# Side-chain changes in a minibinder for a Chitinimonas protein

The starting design is a 70-residue minibinder that lays its strands against the pyridoxamine 5'-phosphate oxidase putative domain-containing protein from Chitinimonas. All structures and binding outcomes here are predictions, with no laboratory measurements behind them.

Target sequence: MFIAVSQVGRARYHRLAMPTAALLTDDLIAFLQGGRLLTVASCDAFHSPALAPAIGCEVAHDRSSLTVLLARSQAGRLLADVAANGGLTLLCSQAGQSLRLQIKGRDAREVAIGAAERALLARQREALAAELLPLGFATAYGYALCDCPVDELLGLRFTPCEVLRPLAGMPNSHGYRS

Starting binder: EKTYRFKLPEDFGNDDPNRFYVKLHWPVKATVEVKDGVVTVRVAKKDADKPFFVTVYDEEDGLIAPFLAK

The predicted pose of the binder on its target:
């Protein structure tokens, strides 16, 4: 049976809600680790969202958590929302295609980052720039989307509790995958 | 002024025109409008060649879509 019900996601997304390890399949991790456009969203107590760009995503080795990397100056109200309620949605999309992946958590918190996270960002920046070249964006354009002063870099870590995959626009979007 | 138009993905609803929240993620001077399934971004001439991307959030369904300027 499809998991996508009309009220949930308006029949627009196949919603997957299962244990964290089952949610982060090999295919999902490969998608997350590519050169992707990343955005995070939070909500305050008045159900008003805050949106911020992100520049990297780290998957824990045991697949138990995700750490999203972003610039503090770009976070706006999002950090306060997360501190208050732990809710976070990560959007991961492939530029030039309608491929979108949303991953939700309810226990998001700020975490320390170090050299491993900075190396990951460098790799993901190069991957994004390479993904954008055939679409006609200069390498400098891709670098500018990922620009973050070292002293502004922060991490938000959460346990995935839900994955939303679009029902159209990508080969593997019509259901959950392992 | 330079105008960009992006089609919203088909999985977005449009039952309530006020349900969409829109965010420009980079410091360009621009206005953004969502109408009839189209996101229109009007960027000030001085910023027309600067990189930016915009996201549209459908609060009711909890869906986010990004659009990258070209």
């Amino acid at each position: 049976m499809f998991i996508a019900v009309s009220q949930v996601g308006r029949a627009r997304y196949h919603r997957l809600a299962m244990p964290t390890a089952a949610l982060l399949t090999d295919d999902l991790i490969a998608f997350l680790q590519g050169g992707r456009l990343l955005t995070v969203a939070s909500c305050d107590a008045f159900h008003s969202p805050a949106l911020a760009p992100a520049i990297g995503c780290e998957v824990a080795h045991d697949r138990s958590s995700l750490t999203v990397l972003l610039a503090r100056s770009q976070a706006g109200r999002l950090l306060a929302d997360v501190a208050a309620n732990g809710g976070l949605t990560l959007l991961c999309s492939q530029a030039g295609q309608s491929l979108r992946l949303q991953i939700k958590g309810r226990d998001a918190r700020e975490v320390a980052i170090g050299a491993a996270e900075r190396a990951l960002l460098a790799r993901q920046r190069e991957a994004l720039a390479a993904e954008l070249l055939p679409l006609g964006f200069a390498t400098a354009y891709g670098y500018a989307l990922c620009d973050c002063p070292v002293d502004e870099l922060l991490g938000l870590r959460f346990t995935p509790c839900e994955v939303l995959r679009p029902l159209a626009g990508m080969p593997n979007s019509h259901g959950y995958r392992s | 002024e330079k105008t960009y138009r992006f089609k919203l993905p088909e999985d977005f609803g449009n039952d309530d025109p006020n349900r969409f929240y829109v965010k420009l993620h980079w410091p360009v001077k621009a206005t953004v409008e969502v109408k009839d399934g189209v996101v229109t971004v009007r960027v000030a001439k001085k910023d027309a060649d600067k990189p930016f991307f915009v996201t549209v959030y459908d609060e009711e369904d909890g869906l986010i879509a990004p659009f990258l300027a070209k």

The binder's last strand runs from target Q102 across L91 to the helical patch around Y141. Neighbouring strands cover target P49, L51 and P53, while binder D11 forms a salt bridge with target R100. Each variant is built on the reference, the best design so far.

## Variant 1

Q: What does P51→D do in the binder loop facing target Y141?

A: Predicted affinity falls. The proline packs against target Y141 and A144, whereas the aspartate variant cannot be placed with confidence. A charge may suit this nonpolar patch poorly, or the loop may need proline's rigidity.

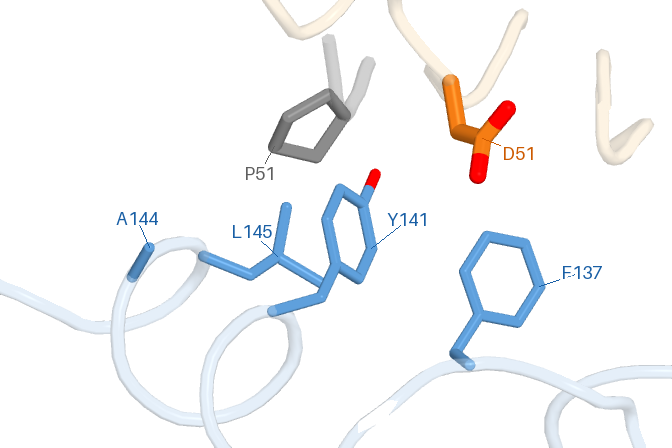
P51→D near target Y141 and A144, with the old side chain gray, the new one orange and target residues blue. Dashes in these pictures mark polar contacts in a single prediction; the discussion ignores those that don't recur across predictions.

## Variant 2

Q: How does L68→M fare in the binder's last strand?

A: It scores level with the reference. Like leucine, methionine contacts target L132, F137 and Y141, but it trades L145 for L37 as the binder shifts. This hydrophobic patch seems to accept either shape.

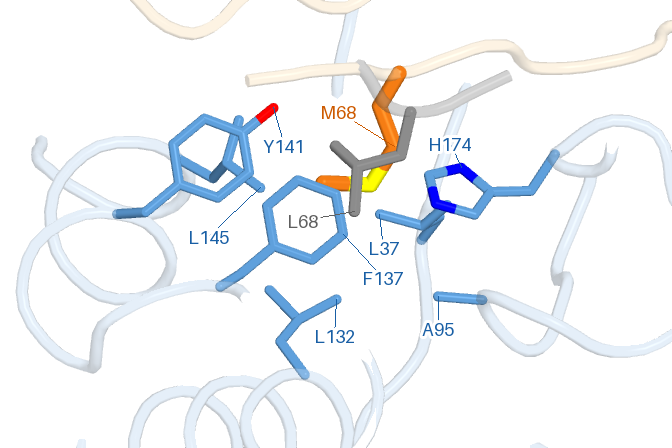
L68→M among target L37, L132, F137, Y141 and L145.

## Variant 3

Q: What follows from P9→F, in the loop beside target R100?

A: Predicted affinity holds steady. Position 9 leaves target R100 for S173 and H174, and binder D11 loses its salt bridge in the shifted pose. New packing, including binder P66 against target L37, may compensate.

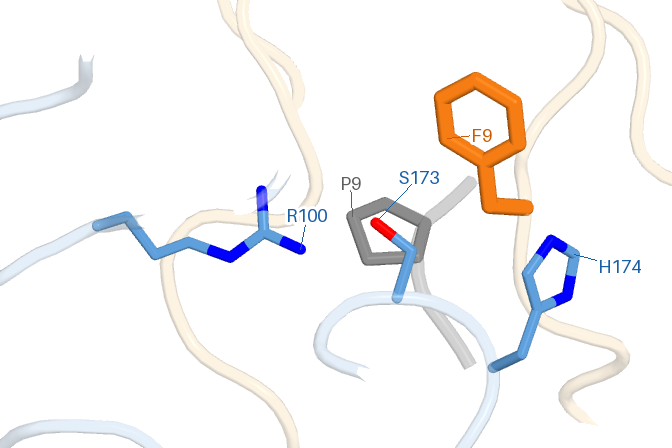
P9→F with target R100, S173 and H174.

## Variant 4

Q: Does H25→Y matter in the loop over target L51, A52 and P53?

A: The variant scores about the same. Tyrosine covers the same residues as histidine, so the larger ring finds no new partner. Backbone hydrogen bonds to target Q102 and G136 disappear elsewhere without evident cost.

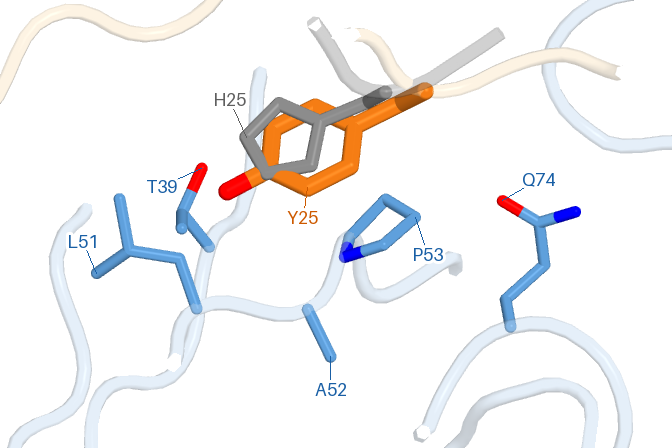
H25→Y beside target L51, A52 and P53.

## Variant 5

Q: What happens with W26→N/P66→F, in a loop and the last strand?

A: Together they are expected to make little difference. Asparagine retains tryptophan's contact with target L145 and hydrogen-bonds to the A144 backbone. Phenylalanine keeps target S93 and exchanges L91 for S6, L37 and A95. The binder shifts, its D11 pairing with target R10 in place of R100, so gains and losses may cancel.

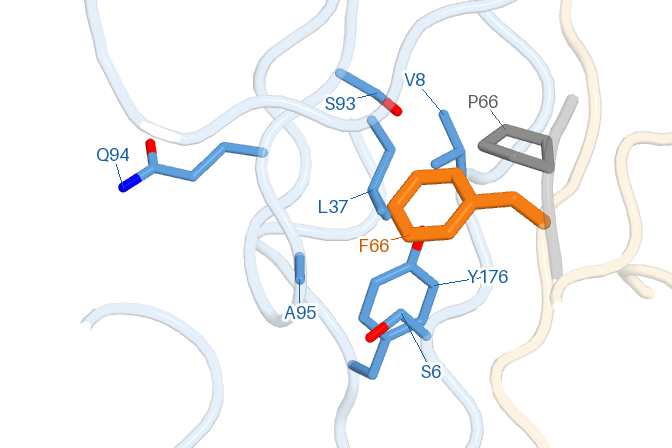
P66→F among target S6, L37, S93 and A95.

## Variant 6

Q: How does K23→F/W26→Q fare, in the second strand and the following loop?

A: Predicted affinity rises sharply, and this becomes the reference. Phenylalanine keeps lysine's contact with target L51 and adds A50. Glutamine only grazes target Q74 and L145, where tryptophan rested against L145, and binder H25 gains a backbone hydrogen bond to Q74. Removing a charge from a nonpolar surface plausibly helps, as might shedding the bulky tryptophan, but neither change is tested alone.

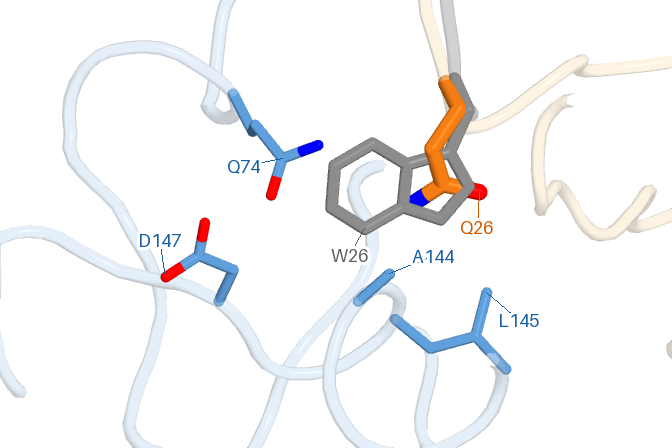
W26→Q near target Q74 and L145.

## Variant 7

Q: What comes of lengthening the binder's loop acid with D11→E?

A: It scores far below the reference. Aspartate pairs with target R100, but glutamate finds no lasting partner, and binder H25 slips off target L51 and A52. Since the charge is unchanged, side-chain length probably matters. The lost salt bridge may not explain everything, because variant 3 loses it harmlessly.

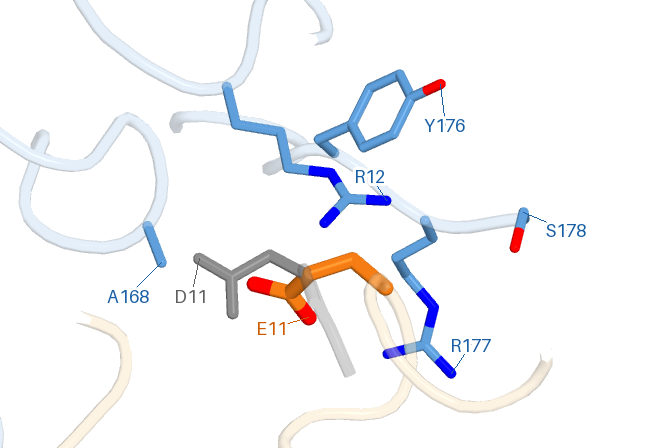
D11→E near target R12 and R177, with the old binder laid onto the new pose.

## Variant 8

Q: What about D11→E/A69→I, which also alters the last strand?

A: This is a much poorer predicted binder, in a different pose. Position 11 exchanges its salt bridge with target R100 for a backbone hydrogen bond to R12. Isoleucine has no persistent contact, whereas alanine's backbone bonds to target Y141. D11→E is already costly alone, so isoleucine's share is unclear.

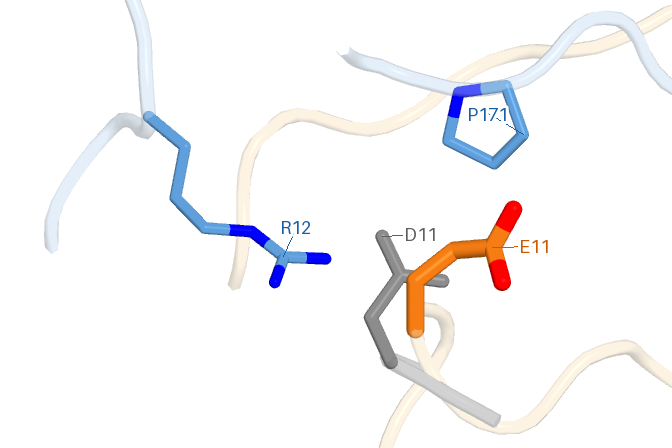
D11→E near target R12 and P171, with the old binder laid onto the new pose.

## Variant 9

Q: How does D11→Q/K70→Y fare, with the second change at the binder's C-terminus?

A: The pair is expected to hurt badly. No reliable pose emerges, so new contacts cannot be read. Glutamine lacks the charge that pairs with target R100, and tyrosine replaces a lysine that touches F137 and hydrogen-bonds to the G136 backbone. Either change could be responsible.

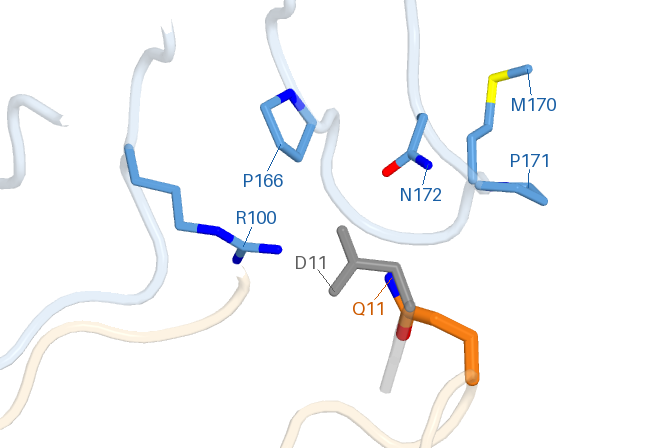
D11→Q near target R100, with the variant laid onto the reference pose.

## Variant 10

Q: What does I64→M do where the last strand meets target L91?

A: It scores above the reference and replaces it. Methionine keeps the packing on target T89 and L91 and the backbone hydrogen bonds to R100 and Q102, while its side chain trades Q102 for A41. The longer, flexible chain may fit this surface better. As the binder shifts, its F23 reaches target A52 and P53, and its H25 hydrogen-bonds to T39.

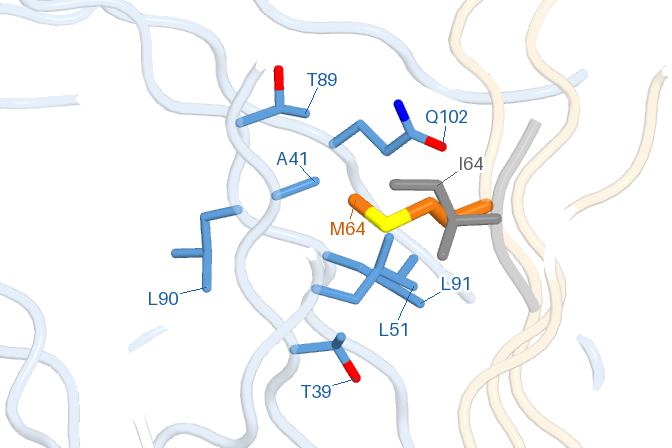
I64→M among target A41, T89, L91 and Q102.

## Variant 11

Q: What results from F12→E/Y57→F, in a loop and the fifth strand?

A: Predicted affinity falls steeply, and the binder docks differently. Position 12 is peripheral, brushing target R100 before and R10 after. Tyrosine 57 lies against target A41, P49 and L51, whereas phenylalanine contacts L91 instead. The missing hydroxyl could matter, or F12 could support the binder's own fold; the pair does not separate these possibilities.

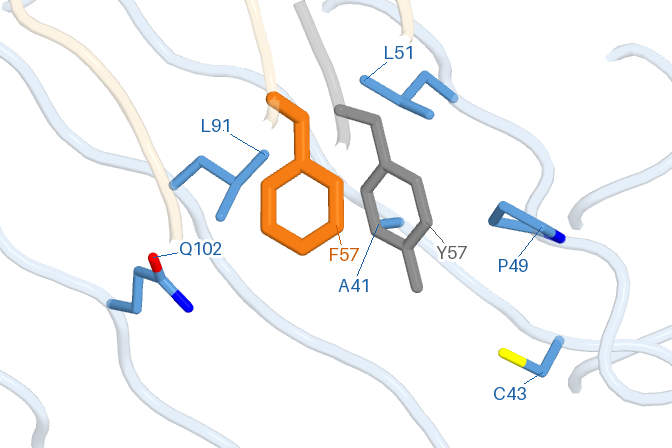
Y57→F with target A41, P49, L51 and L91.

## Variant 12

Q: How does P51→V/T55→D fare, just before and within the fifth strand?

A: The result is a far poorer predicted binder. Valine keeps target F137 but swaps proline's packing on Y141 for a backbone hydrogen bond. Aspartate preserves threonine's hydrogen bond to target T39 but loses its packing on T39 and L51. A charge may be unwelcome here, though losing proline could also explain the drop, as in variant 1.

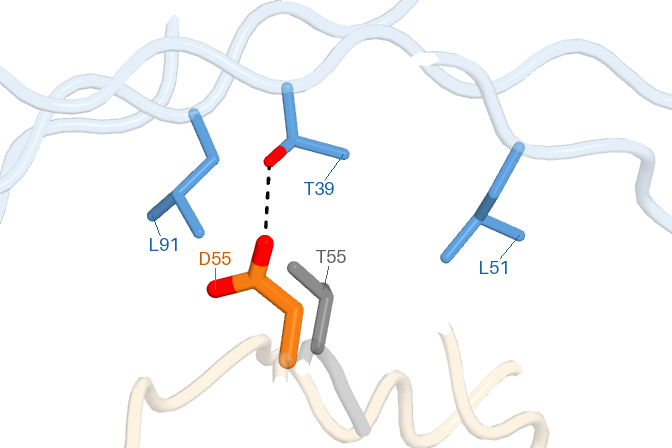
T55→D beside target T39, L51 and L91.

## Variant 13

Q: What is the effect of Y21→L in the second strand?

A: Predicted affinity is essentially unchanged. Leucine rests on target P49 as tyrosine does, and binder E59 joins it there. This contact apparently needs no aromatic ring.

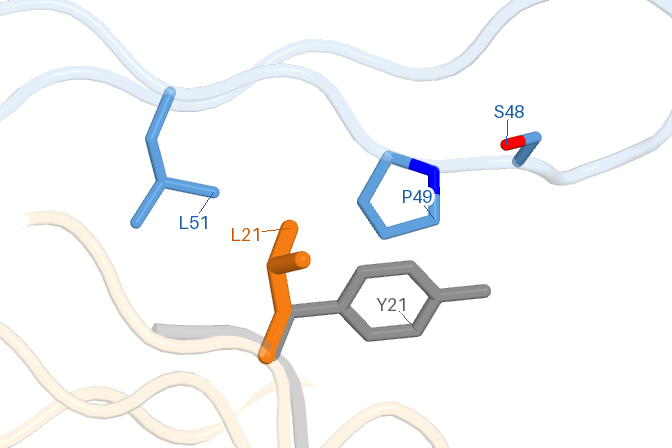
Y21→L beside target P49.

## Variant 14

Q: What does E60→D/L63→Q do at the start of the last strand?

A: It scores on a par with the reference. Neither acid at position 60 holds a contact with the target. Glutamine replaces leucine's packing on target L164 with a hydrogen bond to R100, possibly an even trade.

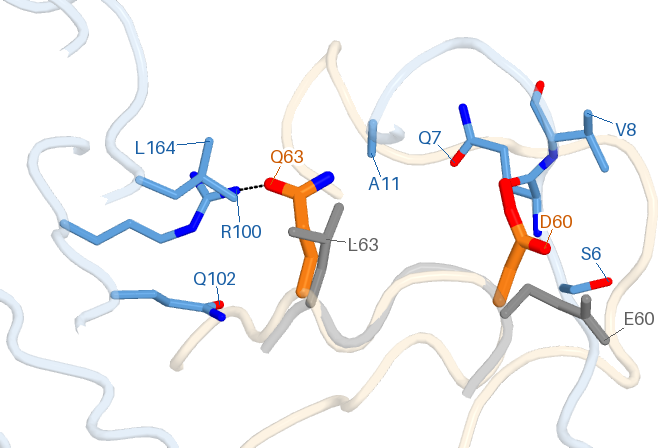
E60→D/L63→Q with target R100, Q102 and L164.

## Variant 15

Q: How does F23→L fare in the second strand?

A: It is a better predicted binder and becomes the reference. Leucine covers target L51, A52 and P53, just as phenylalanine does. Elsewhere, binder F6 gains target G175 and binder T55 loses target L51. The smaller side chain may fit more comfortably, but the contacts do not clearly explain the gain.

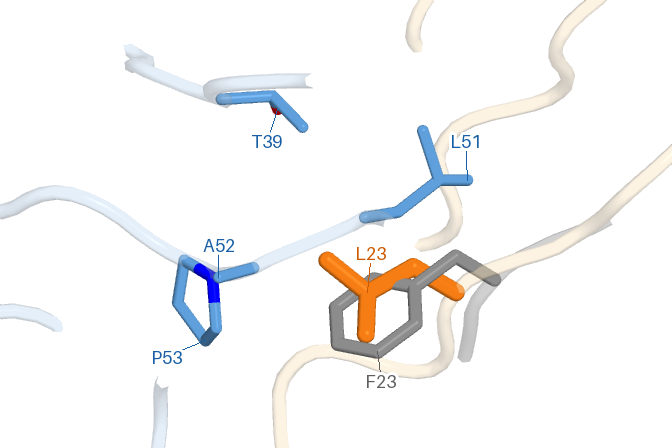
F23→L against target L51, A52 and P53.

## The final design and what this target favors

Variant 15 is the best overall. It carries K23→L/W26→Q/I64→M and scores far above the start, with a confidently predicted interface.

Final binder: EKTYRFKLPEDFGNDDPNRFYVLLHQPVKATVEVKDGVVTVRVAKKDADKPFFVTVYDEEDGLMAPFLAK

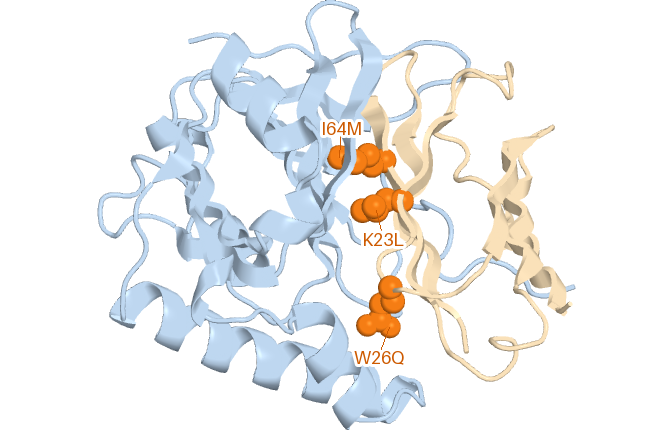
The final complex, with the target pale blue, the binder pale orange and side chains that differ from the start as orange spheres.

The predictions favor nonpolar side chains over the target's strands: leucine at binder position 23 against target L51, A52 and P53, and methionine at 64 against A41, T89 and L91. Binder Y57 covers target A41, P49 and L51, while binder H25 and T55 hydrogen-bond to target T39. Backbone bonds to target R100, Q102 and Y141 hold the strands in place, and the binder's first strand lies along the target's C-terminal tail.

At the edges, the predictions favor the short acid D11 beside target R100 and proline at binder position 51 against target F137 and Y141. Glutamine at 26 belongs to the best design, though its own contribution is unknown. Positions 9, 21, 25 and 68 tolerate the nonpolar or aromatic replacements tried.

The changes to avoid on this evidence are lengthening D11 and placing an acid at 51. Replacing F12, T55 or Y57 also calls for caution, although those changes score poorly only as parts of pairs.